The surface this binder covers is a largely helical patch of glutamates and hydrophobic side chains, bordered by loops carrying aspartate, lysine, proline and phenylalanine. It belongs to the putative chemotaxis protein CheY from Candidatus Nitrosarchaeum limnium, and the binder is a 114-residue nanobody.

Target sequence: MGITAIIIEDDYELCEVEKELLELNEIVVLAIGNNGQEAVELYQKFKPDIVLMDVRMPNYDGIYGIENIRKFDPKSKIIMITAESNDDTIQKINELKASALILKPFDAAKLFKTIDGLFSKTEI

Starting nanobody: DVQLQESGGGLVQAGGSLRLSCAASGSLLSFLAVGWWRQAPGKEREFVARIISTGKIRLADSVKGRFTISIDSAENTLALQMNRLKPEDTAVYYCFAIGSRSYWGQGTQVTVSS

Computed backbone of the complex, before any changes:
């Protein structure tokens, strides 16, 4: 039984590609959500090992998602994904202690290196 | 901004072949994925093929063994080689690329006559 994940992203095609990449590396994708409110609901339901969450989404964004997940699971492993590197967004993500931040566009190597880093730190 | 332009569509007899091309304004190798979708009249868009940045290829079951997808890095073009074409392959074919979000071309018409 491998690492479990949920994907929170409003772009359908990106979701499908992210899911394929995770599954190629034996990561089980338990669910896909499209906004930060769904992130909270799916996290509570499935308790995944990691969350891949886009920062910018309509209505309930990724900031909403991480804030509310951390209220009841401060040790959640959340990888935030963003197309923009503006100071305010990055500082907010750092203040919320996201487990990692990935800038778009990214490749598969970056994604897996980031995931490996989250679990390798625990072993050492 | 990402711009994608398809070419190579047209009319072909059943059993024939066509090669579609997609040119991008940026390097195709910099995308997380590139590929093709199609839409027949009155139907929803249908996935055809993609290449993800690891080089892994996925094809829809309906086109496996008949279609081949590839990137020509020297020309910076994405290609779809379509062999043994059937009337049900008739559709507008769209190039797509996944970067910060999904980007789509305008589409090229493929018509397969019986």
């Amino acid at each position: 039984m491998g690492i479990t994940a949920i994907i929170i992203e409003d772009d359908y095609e990106l979701c499908e590609v992210e899911k394929e990449l995770l599954e190629l590396n034996e990561i089980v994708v338990l669910a896909i959500g499209n906004n930060g409110q769904e992130a909270v609901e799916l996290y509570q339901k499935f308790k995944p090992d990691i969350v891949l969450m886009d920062v910018r989404m309509p209505n309930y964004d990724g900031i909403y998602g991480i804030e509310n997940i951390r209220k009841f699971d401060p040790k959640s492993k959340i990888i935030m994904i963003t197309a923009e590197s503006n100071d305010d967004t990055i500082q907010k993500i750092n203040e919320l202690k996201a487990s990692a931040l990935i800038l778009k566009p990214f490749d598969a190597a970056k994604l897996f290196k980031t995931i490996d880093g989250l679990f390798s730190k625990t072993e050492i | 901004d990402v711009q994608l332009q398809e070419s190579g569509g047209g009319l072909v007899q059943a059993g024939g072949s066509l090669r579609l091309s997609c040119a991008a304004s940026g390097s195709l190798l910099s995308f997380l994925a590139v590929g093709w979708w199609r839409q027949a009249p009155g139907k929803e868009r249908e996935f055809v093929a993609r290449i993800i940045s690891t080089g892994k290829i996925r094809l829809a079951d309906s086109v496996k063994g008949r279609f081949t997808i590839s990137i020509d890095s020297a020309e910076n073009t994405l290609a779809l080689q379509m062999n043994r074409l059937k009337p049900e392959d008739t559709a507008v074919y769209y190039c797509f690329a996944i970067g910060s979000r999904s980007y789509w071309g305008q589409g090229t018409q493929v018509t397969v006559s019986s």

Every structure and binding outcome here is computed, and none is measured. Residues are numbered sequentially along each chain, without an antibody numbering scheme. All mutations are in the binder, in its framework or its CDR loops, and each design is built from and compared with the parent sequence, meaning the best one so far.

## Design 1: positions 58 and 99

Q: Arg58 in CDR2 grazes the target's Glu20, and Gly99 in CDR3 grazes its Lys104 and Pro105. Is complex formation favoured or disfavoured by mutating arginine 58 to histidine and glycine 99 to aspartate?

A: Disfavoured, by prediction, so the parent sequence stays. No reliable bound arrangement emerges. Losing a positive charge and adding a negative one may suit this acidic surface poorly, but the mutations cannot be judged separately.

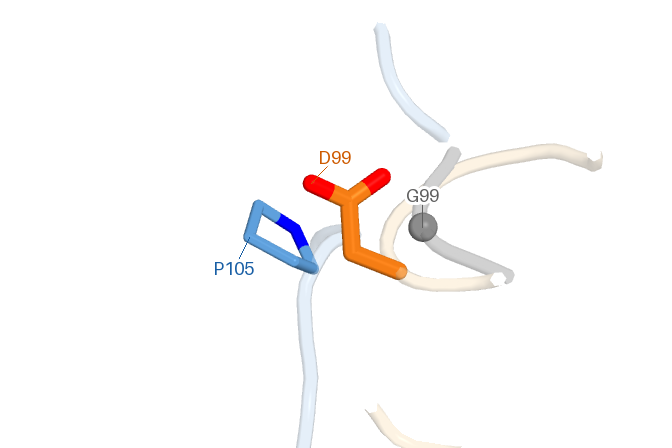
Glycine 99 to aspartate near target Pro105, with the old residue in gray, the new one in orange and the target's residues in blue. In every panel, a dashed line is a polar contact in that particular model; the discussion ignores those that don't recur across predictions.

## Design 2: position 102

Q: Ser102 in CDR3 hydrogen-bonds to the target's Asp11 through backbone and side chain. True or false: mutating serine 102 to tyrosine makes the nanobody bind less tightly.

A: True, it is predicted to bind less tightly, and serine stays. The variant cannot be placed on the target with confidence. Tyrosine's hydroxyl sits beyond a large ring, probably too far out to take over serine's role.

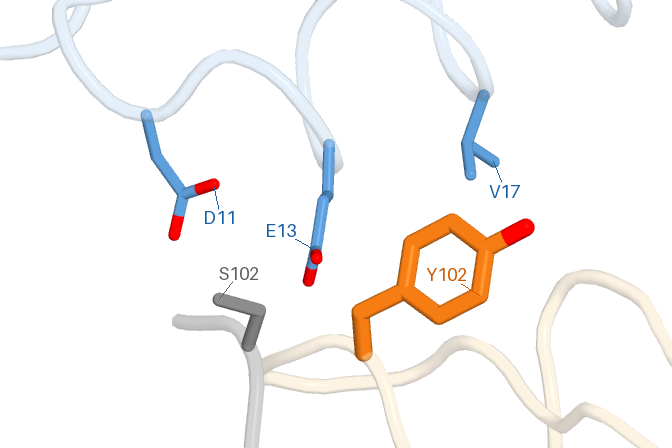
Serine 102 to tyrosine, with target Asp11, Glu13 and Val17.

## Design 3: position 98

Q: Ile98 in CDR3 rests against the target's Glu13 and Leu14. If the mutation isoleucine 98 to histidine goes in, is the complex more or less stable?

A: Less stable, as modelled, and histidine is dropped. Its contacts are uncertain, but a flat, polar ring plausibly fits beside target Leu14 less well than a branched hydrocarbon does.

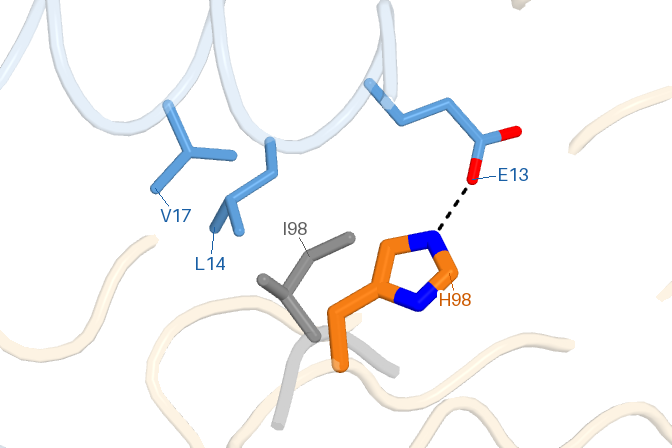
Isoleucine 98 to histidine, with target Glu13, Leu14 and Val17.

## Design 4: positions 50 and 100

Q: Arg50 in CDR2 lies against target Val17 and forms a salt bridge with Glu20, while Ser100 in CDR3 meets target Lys104 through packing and a backbone hydrogen bond. What is the expected outcome of arginine 50 to serine with serine 100 to isoleucine?

A: Probably diminished binding, so neither is kept. The model offers no dependable placement. Serine cannot replace arginine's salt bridge, which may explain the loss, though this pair does not isolate it.

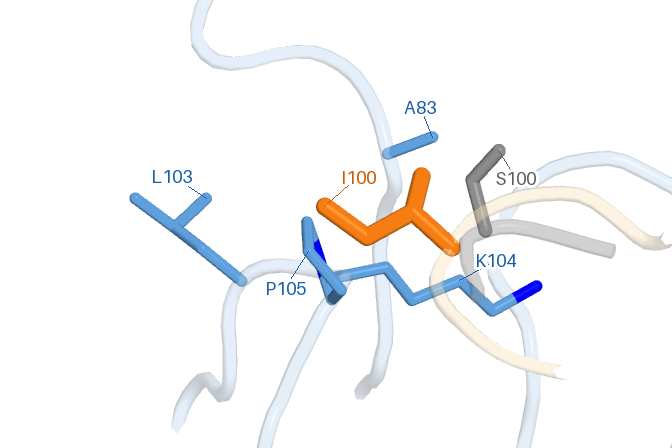
Serine 100 to isoleucine, overlaid on the parent's pose, with target Ala83, Leu103, Lys104 and Pro105.

## Design 5: positions 32 and 100

Q: Leu32 in CDR1 nestles among the target's Val17, Leu21, Phe106 and Asp107, and Ser100 holds its Lys104. Do leucine 32 to phenylalanine and serine 100 to threonine favour or disfavour complex formation?

A: They are predicted to disfavour it, and the parent sequence stands. How this variant sits is unclear. Phenylalanine may be too bulky for the space leucine occupies, but either mutation could contribute.

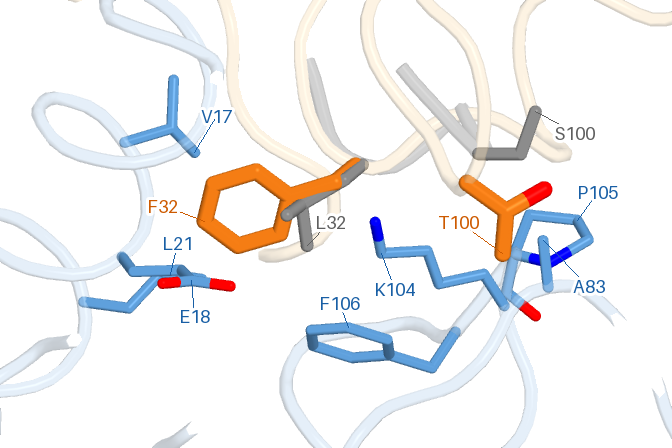
Leucine 32 to phenylalanine and serine 100 to threonine, overlaid on the parent's pose, with target residues including Val17, Leu21, Lys104 and Phe106.

## Design 6: position 99

Q: Gly99 has no side chain and only brushes the target's Lys104 and Pro105. True or false: the glycine 99 to tryptophan variant binds less tightly than the parent sequence.

A: False; it is predicted to bind more tightly, and becomes the parent sequence. Trp99 lies against target Pro105. Aromatic faces pair well with proline rings, so the gain probably comes from covering surface that glycine leaves open.

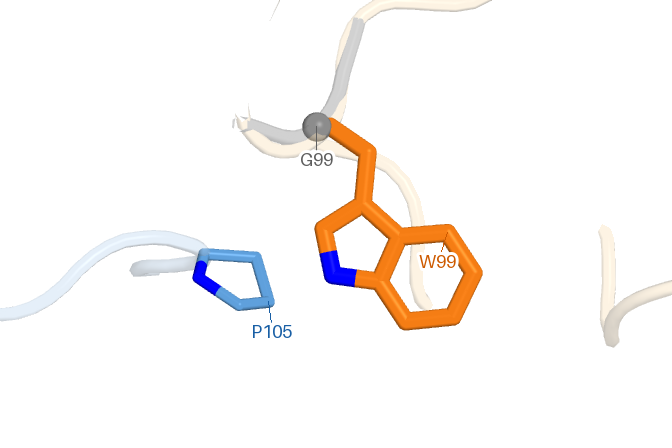
Glycine 99 to tryptophan beside target Pro105.

## Design 7: positions 98 and 100

Q: Ile98 contacts target Glu13 and Leu14, and Ser100 contacts target Lys104. With isoleucine 98 to valine and serine 100 to isoleucine, would the complex be more or less stable?

A: More stable, by prediction, and both mutations are carried forward. Val98 keeps the same partners, while Ile100 retains the backbone hydrogen bond and packing at Lys104 and also reaches target Pro105. The binder's Phe96 now meets target Glu13. Fuller coverage of the target loop and a slight resettling of CDR3 may both help.

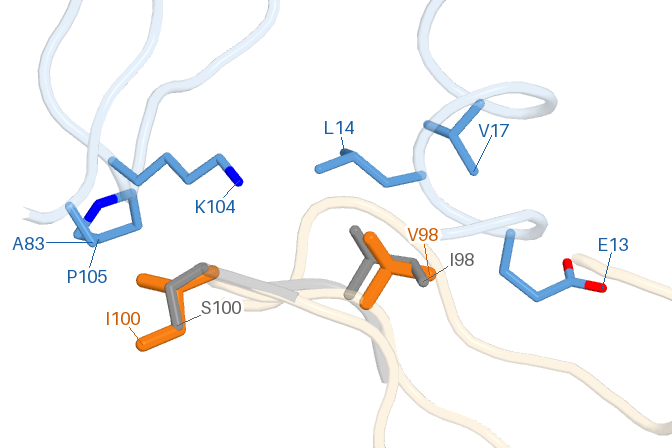
Isoleucine 98 to valine and serine 100 to isoleucine, with target residues including Glu13, Leu14, Lys104 and Pro105.

## Design 8: position 52

Q: Ile52 in CDR2 leans on the target's Glu20. What binding outcome is expected from isoleucine 52 to glycine?

A: Probably greatly diminished binding, so isoleucine stays. Gly52 makes no lasting contact, and a new touch between binder Val98 and target Val17 does not compensate. Removing the side chain likely leaves a gap against the helix and may loosen CDR2.

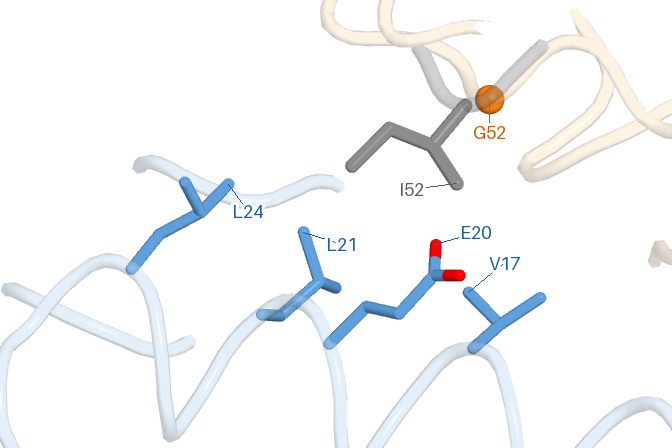
Isoleucine 52 to glycine, with target Val17, Glu20, Leu21 and Leu24.

## Design 9: positions 32 and 58

Q: In the current parent sequence, Leu32 fits against target Val17, Leu21 and Phe106, and Arg58 forms a salt bridge with target Glu20. Is complex formation favoured or disfavoured by leucine 32 to valine and arginine 58 to methionine?

A: Disfavoured in the model, and neither is kept. Val32 only skims the hydrophobic patch and target Pro105, while uncharged Met58 hardly reaches Glu20. Looser packing and the missing salt bridge are both plausible costs.

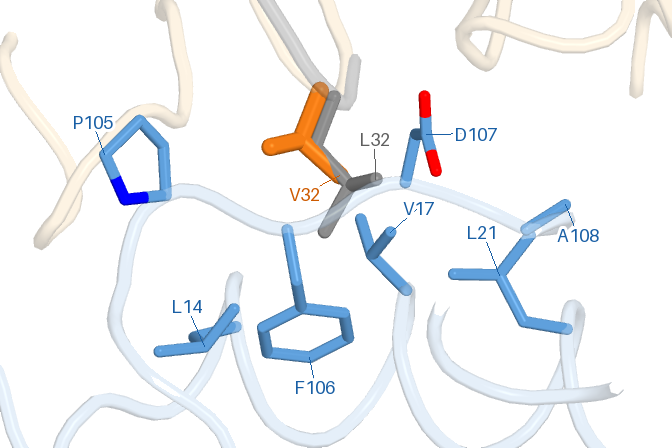
Leucine 32 to valine, with target residues including Val17, Leu21, Pro105 and Phe106.

## Design 10: position 58

Q: Arg58 pairs its positive charge with the target's Glu20. True or false: arginine 58 to lysine gives weaker binding than the parent sequence.

A: False; predicted binding is roughly equal, and arginine stays. Lys58 has no persistent target contact, which suggests that this particular salt bridge is dispensable, at least while a positive charge remains nearby.

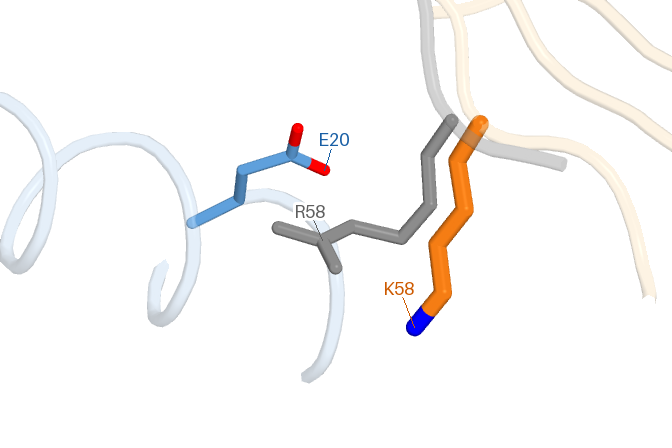
Arginine 58 to lysine near target Glu20.

## Design 11: positions 98 and 102

Q: Val98 sits against target Glu13 and Leu14, while Ser102 hydrogen-bonds to target Asp11 and touches Glu13. If valine 98 to alanine and serine 102 to asparagine go in, is the complex more or less stable?

A: Far less stable, as computed, and both are discarded. No trustworthy binding geometry is found. Alanine may be too short to cover Leu14, and asparagine may misplace the hydrogen bonding to Asp11; their shares are unknown.

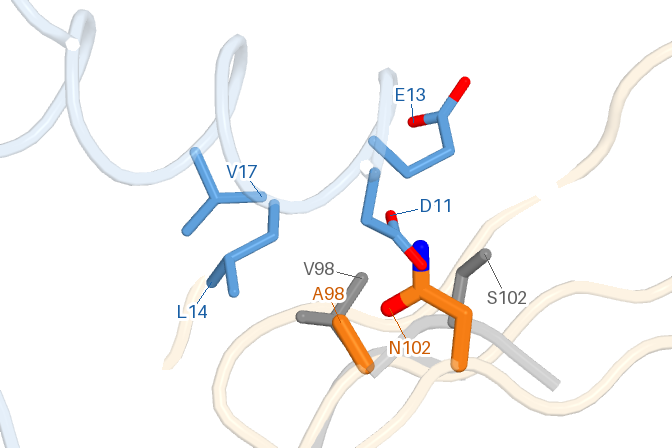
Valine 98 to alanine and serine 102 to asparagine, overlaid on the parent's pose, with target Asp11, Glu13, Leu14 and Val17.

## Design 12: positions 52 and 101

Q: Ile52 rests on target Glu20, and Arg101 in CDR3 just brushes target Asp11. What is the expected outcome of isoleucine 52 to leucine with arginine 101 to tyrosine?

A: Probably diminished binding, leaving the parent sequence in place. Leu52 contacts target Val17 as well as Glu20, and Tyr101 still brushes Asp11, so the contacts do not explain the decline. Lost positive charge near an acidic residue is one possibility.

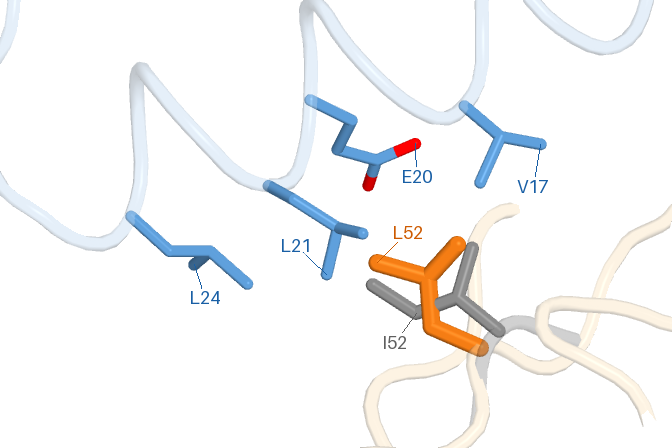
Isoleucine 52 to leucine, with target Val17, Glu20, Leu21 and Leu24.

## Design 13: positions 100 and 102

Q: Ile100 covers target Lys104 and Pro105, and Ser102 engages target Asp11 and Glu13. Do isoleucine 100 to serine and serine 102 to leucine favour or disfavour the complex?

A: They strongly disfavour it in the prediction, and neither is retained. The new contacts cannot be assigned reliably. Serine offers the target loop less surface, and leucine brings a greasy group toward Asp11 in place of a hydroxyl, so both sites may suffer.

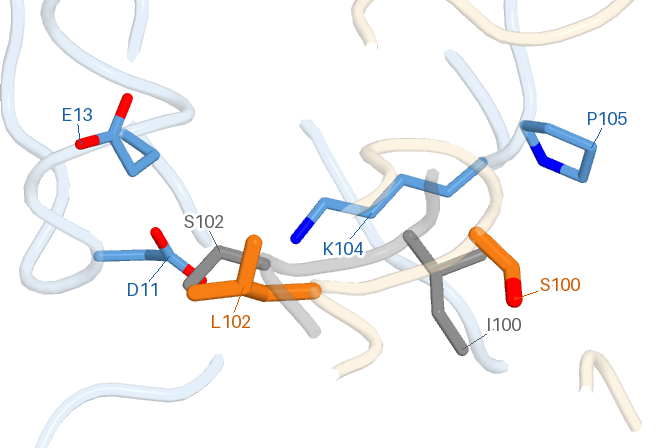
Isoleucine 100 to serine and serine 102 to leucine, with target Asp11, Glu13, Lys104 and Pro105.

## Design 14: positions 31 and 99

Q: Phe31 in CDR1 has no regular target partner, whereas Trp99 lies on target Pro105. True or false: phenylalanine 31 to leucine with tryptophan 99 to histidine weakens binding.

A: False; modelled binding is about equal, and the parent sequence is unchanged. Leu31 also lacks a partner, and His99 keeps the Pro105 contact. A smaller aromatic ring appears sufficient to cover the proline.

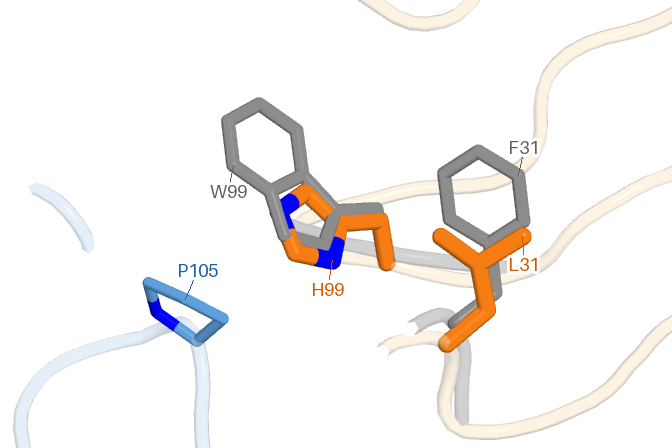
Tryptophan 99 to histidine and phenylalanine 31 to leucine, with target Pro105.

## Design 15: positions 100 and 102

Q: Ile100 spans target Lys104 and Pro105, while Ser102 hydrogen-bonds to target Asp11 and touches Glu13. Would isoleucine 100 to serine with serine 102 to glycine make the complex more or less stable?

A: Much less stable, by prediction, so both are dropped. The backbone hydrogen bonds to Lys104 and Asp11 survive, but Ser100 misses Pro105, and Gly102 loses the side-chain bond to Asp11 and the Glu13 contact. Backbone bonding apparently needs support from side chains at one or both positions.

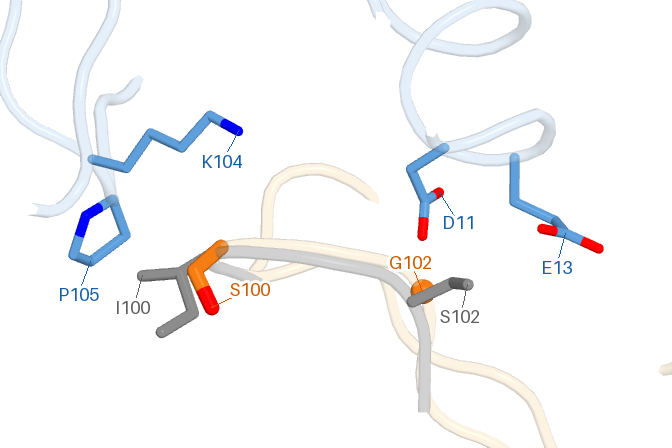
Isoleucine 100 to serine and serine 102 to glycine, with target Asp11, Glu13, Lys104 and Pro105.

## Design 16: positions 33 and 100

Q: Ala33 in CDR1 touches target Val17, and Ile100 lies along target Lys104 and Pro105. What binding outcome is expected from alanine 33 to glycine with isoleucine 100 to threonine?

A: Probably improved binding, and this becomes the parent sequence. Thr100 preserves isoleucine's packing and backbone hydrogen bond, while Gly33 only grazes Val17. Binder Val98 now reaches Val17 and binder Thr54 meets target Leu24, although Ser102 leaves target Glu13. The smaller residues may let the nanobody settle differently on the helix, but neither can be credited alone.

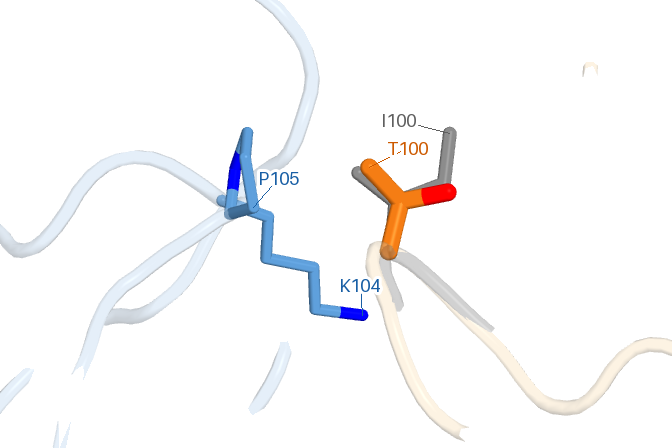
Isoleucine 100 to threonine, with target Lys104 and Pro105.

## Design 17: position 102

Q: Ser102 still bonds to target Asp11 through its backbone and hydroxyl. Is complex formation favoured or disfavoured by serine 102 to threonine?

A: Neither; formation is predicted to be essentially unaffected, and serine stays. Thr102 keeps the bonding to Asp11 and touches target Glu13, while binder Trp104 loses Glu13 and Val98 loses target Val17. Preserving a hydroxyl close to the backbone probably makes the exchange tolerable.

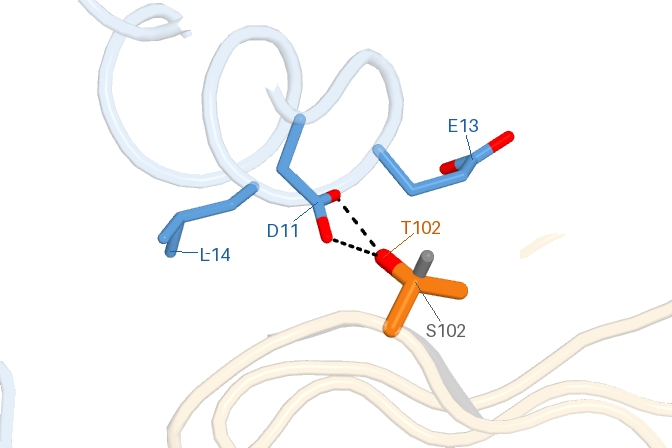
Serine 102 to threonine, with target Asp11, Glu13 and Leu14.

## Design 18: positions 28 and 102

Q: Leu28 in CDR1 makes no consistent target contact, and Ser102 bonds to target Asp11. True or false: combining leucine 28 to isoleucine with serine 102 to threonine loosens binding.

A: False; computed binding is much the same, and neither is adopted. Ile28 stays off the interface, and Thr102 keeps Asp11 amid the same contact trades as in design 17. Binder Arg50 also meets target Glu16, with no evident net benefit.

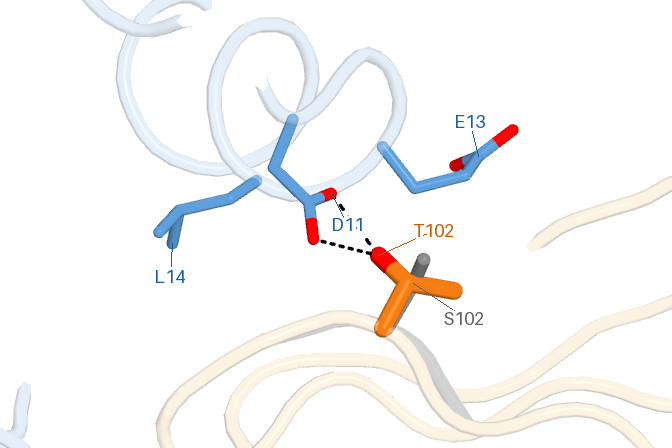
Serine 102 to threonine in the paired variant, with target Asp11, Glu13 and Leu14.

## Design 19: positions 28 and 100

Q: Leu28 lacks a target partner, while Thr100 contacts target Lys104 and Pro105. If leucine 28 to isoleucine and threonine 100 to isoleucine go in, is the complex more or less stable?

A: About equally stable in the model, so the parent sequence remains. Ile28 again finds no partner, and Ile100 matches threonine's packing and backbone hydrogen bond. Either branched side chain seems to serve, which hints, without proving, that Gly33 matters to the gain in design 16.

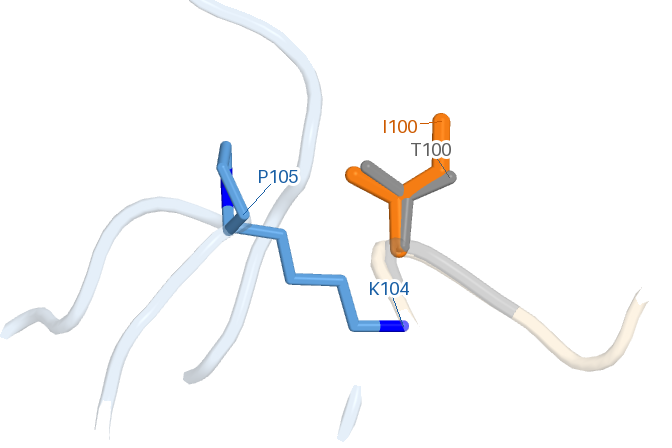
Threonine 100 to isoleucine, with target Lys104 and Pro105.

## What this target wants from a binder

The best overall is design 16, which carries alanine 33 to glycine, isoleucine 98 to valine, glycine 99 to tryptophan and serine 100 to threonine. It is predicted to bind far better than the starting nanobody, with moderate confidence in the modelled interface.

Final sequence: DVQLQESGGGLVQAGGSLRLSCAASGSLLSFLGVGWWRQAPGKEREFVARIISTGKIRLADSVKGRFTISIDSAENTLALQMNRLKPEDTAVYYCFAVWTRSYWGQGTQVTVSS

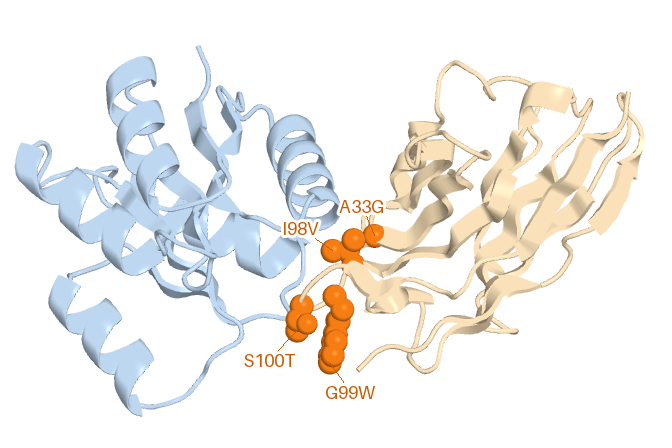
The whole final complex, with the target in pale blue, the binder in pale orange and side chains that differ from the start as orange spheres.

The predictions favour a CDR3 that bridges the target's helix and neighbouring loops. That means a branched hydrophobic residue at binder position 98 against target Glu13, Leu14 and Val17, and an aromatic ring at 99 over target Pro105, the only gain traced to a single mutation. Threonine or isoleucine at 100 covers target Lys104 and Pro105 while the backbone bonds to Lys104, and serine or threonine at 102 offers a compact hydroxyl to target Asp11.

Elsewhere in the binder, they favour leucine at 32 beside target Phe106, a very small residue at 33 and isoleucine at 52 against target Val17 and Glu20. Binder Arg50 pairs with target Glu13 and Glu20, position 58 accepts arginine or lysine, and framework Trp37 and Trp104, never varied here, adjoin target Glu13. Conservative mutations at binder positions 28 and 31 appear to matter little.

The predictions argue most directly against glycine at 52, histidine at 98 and tyrosine at 102. Evidence from paired mutations, which is less certain, also discourages resizing Leu32, shrinking 98 to alanine or 100 to serine, removing the hydroxyl at 102, and making the binder less positive where it faces this acidic surface.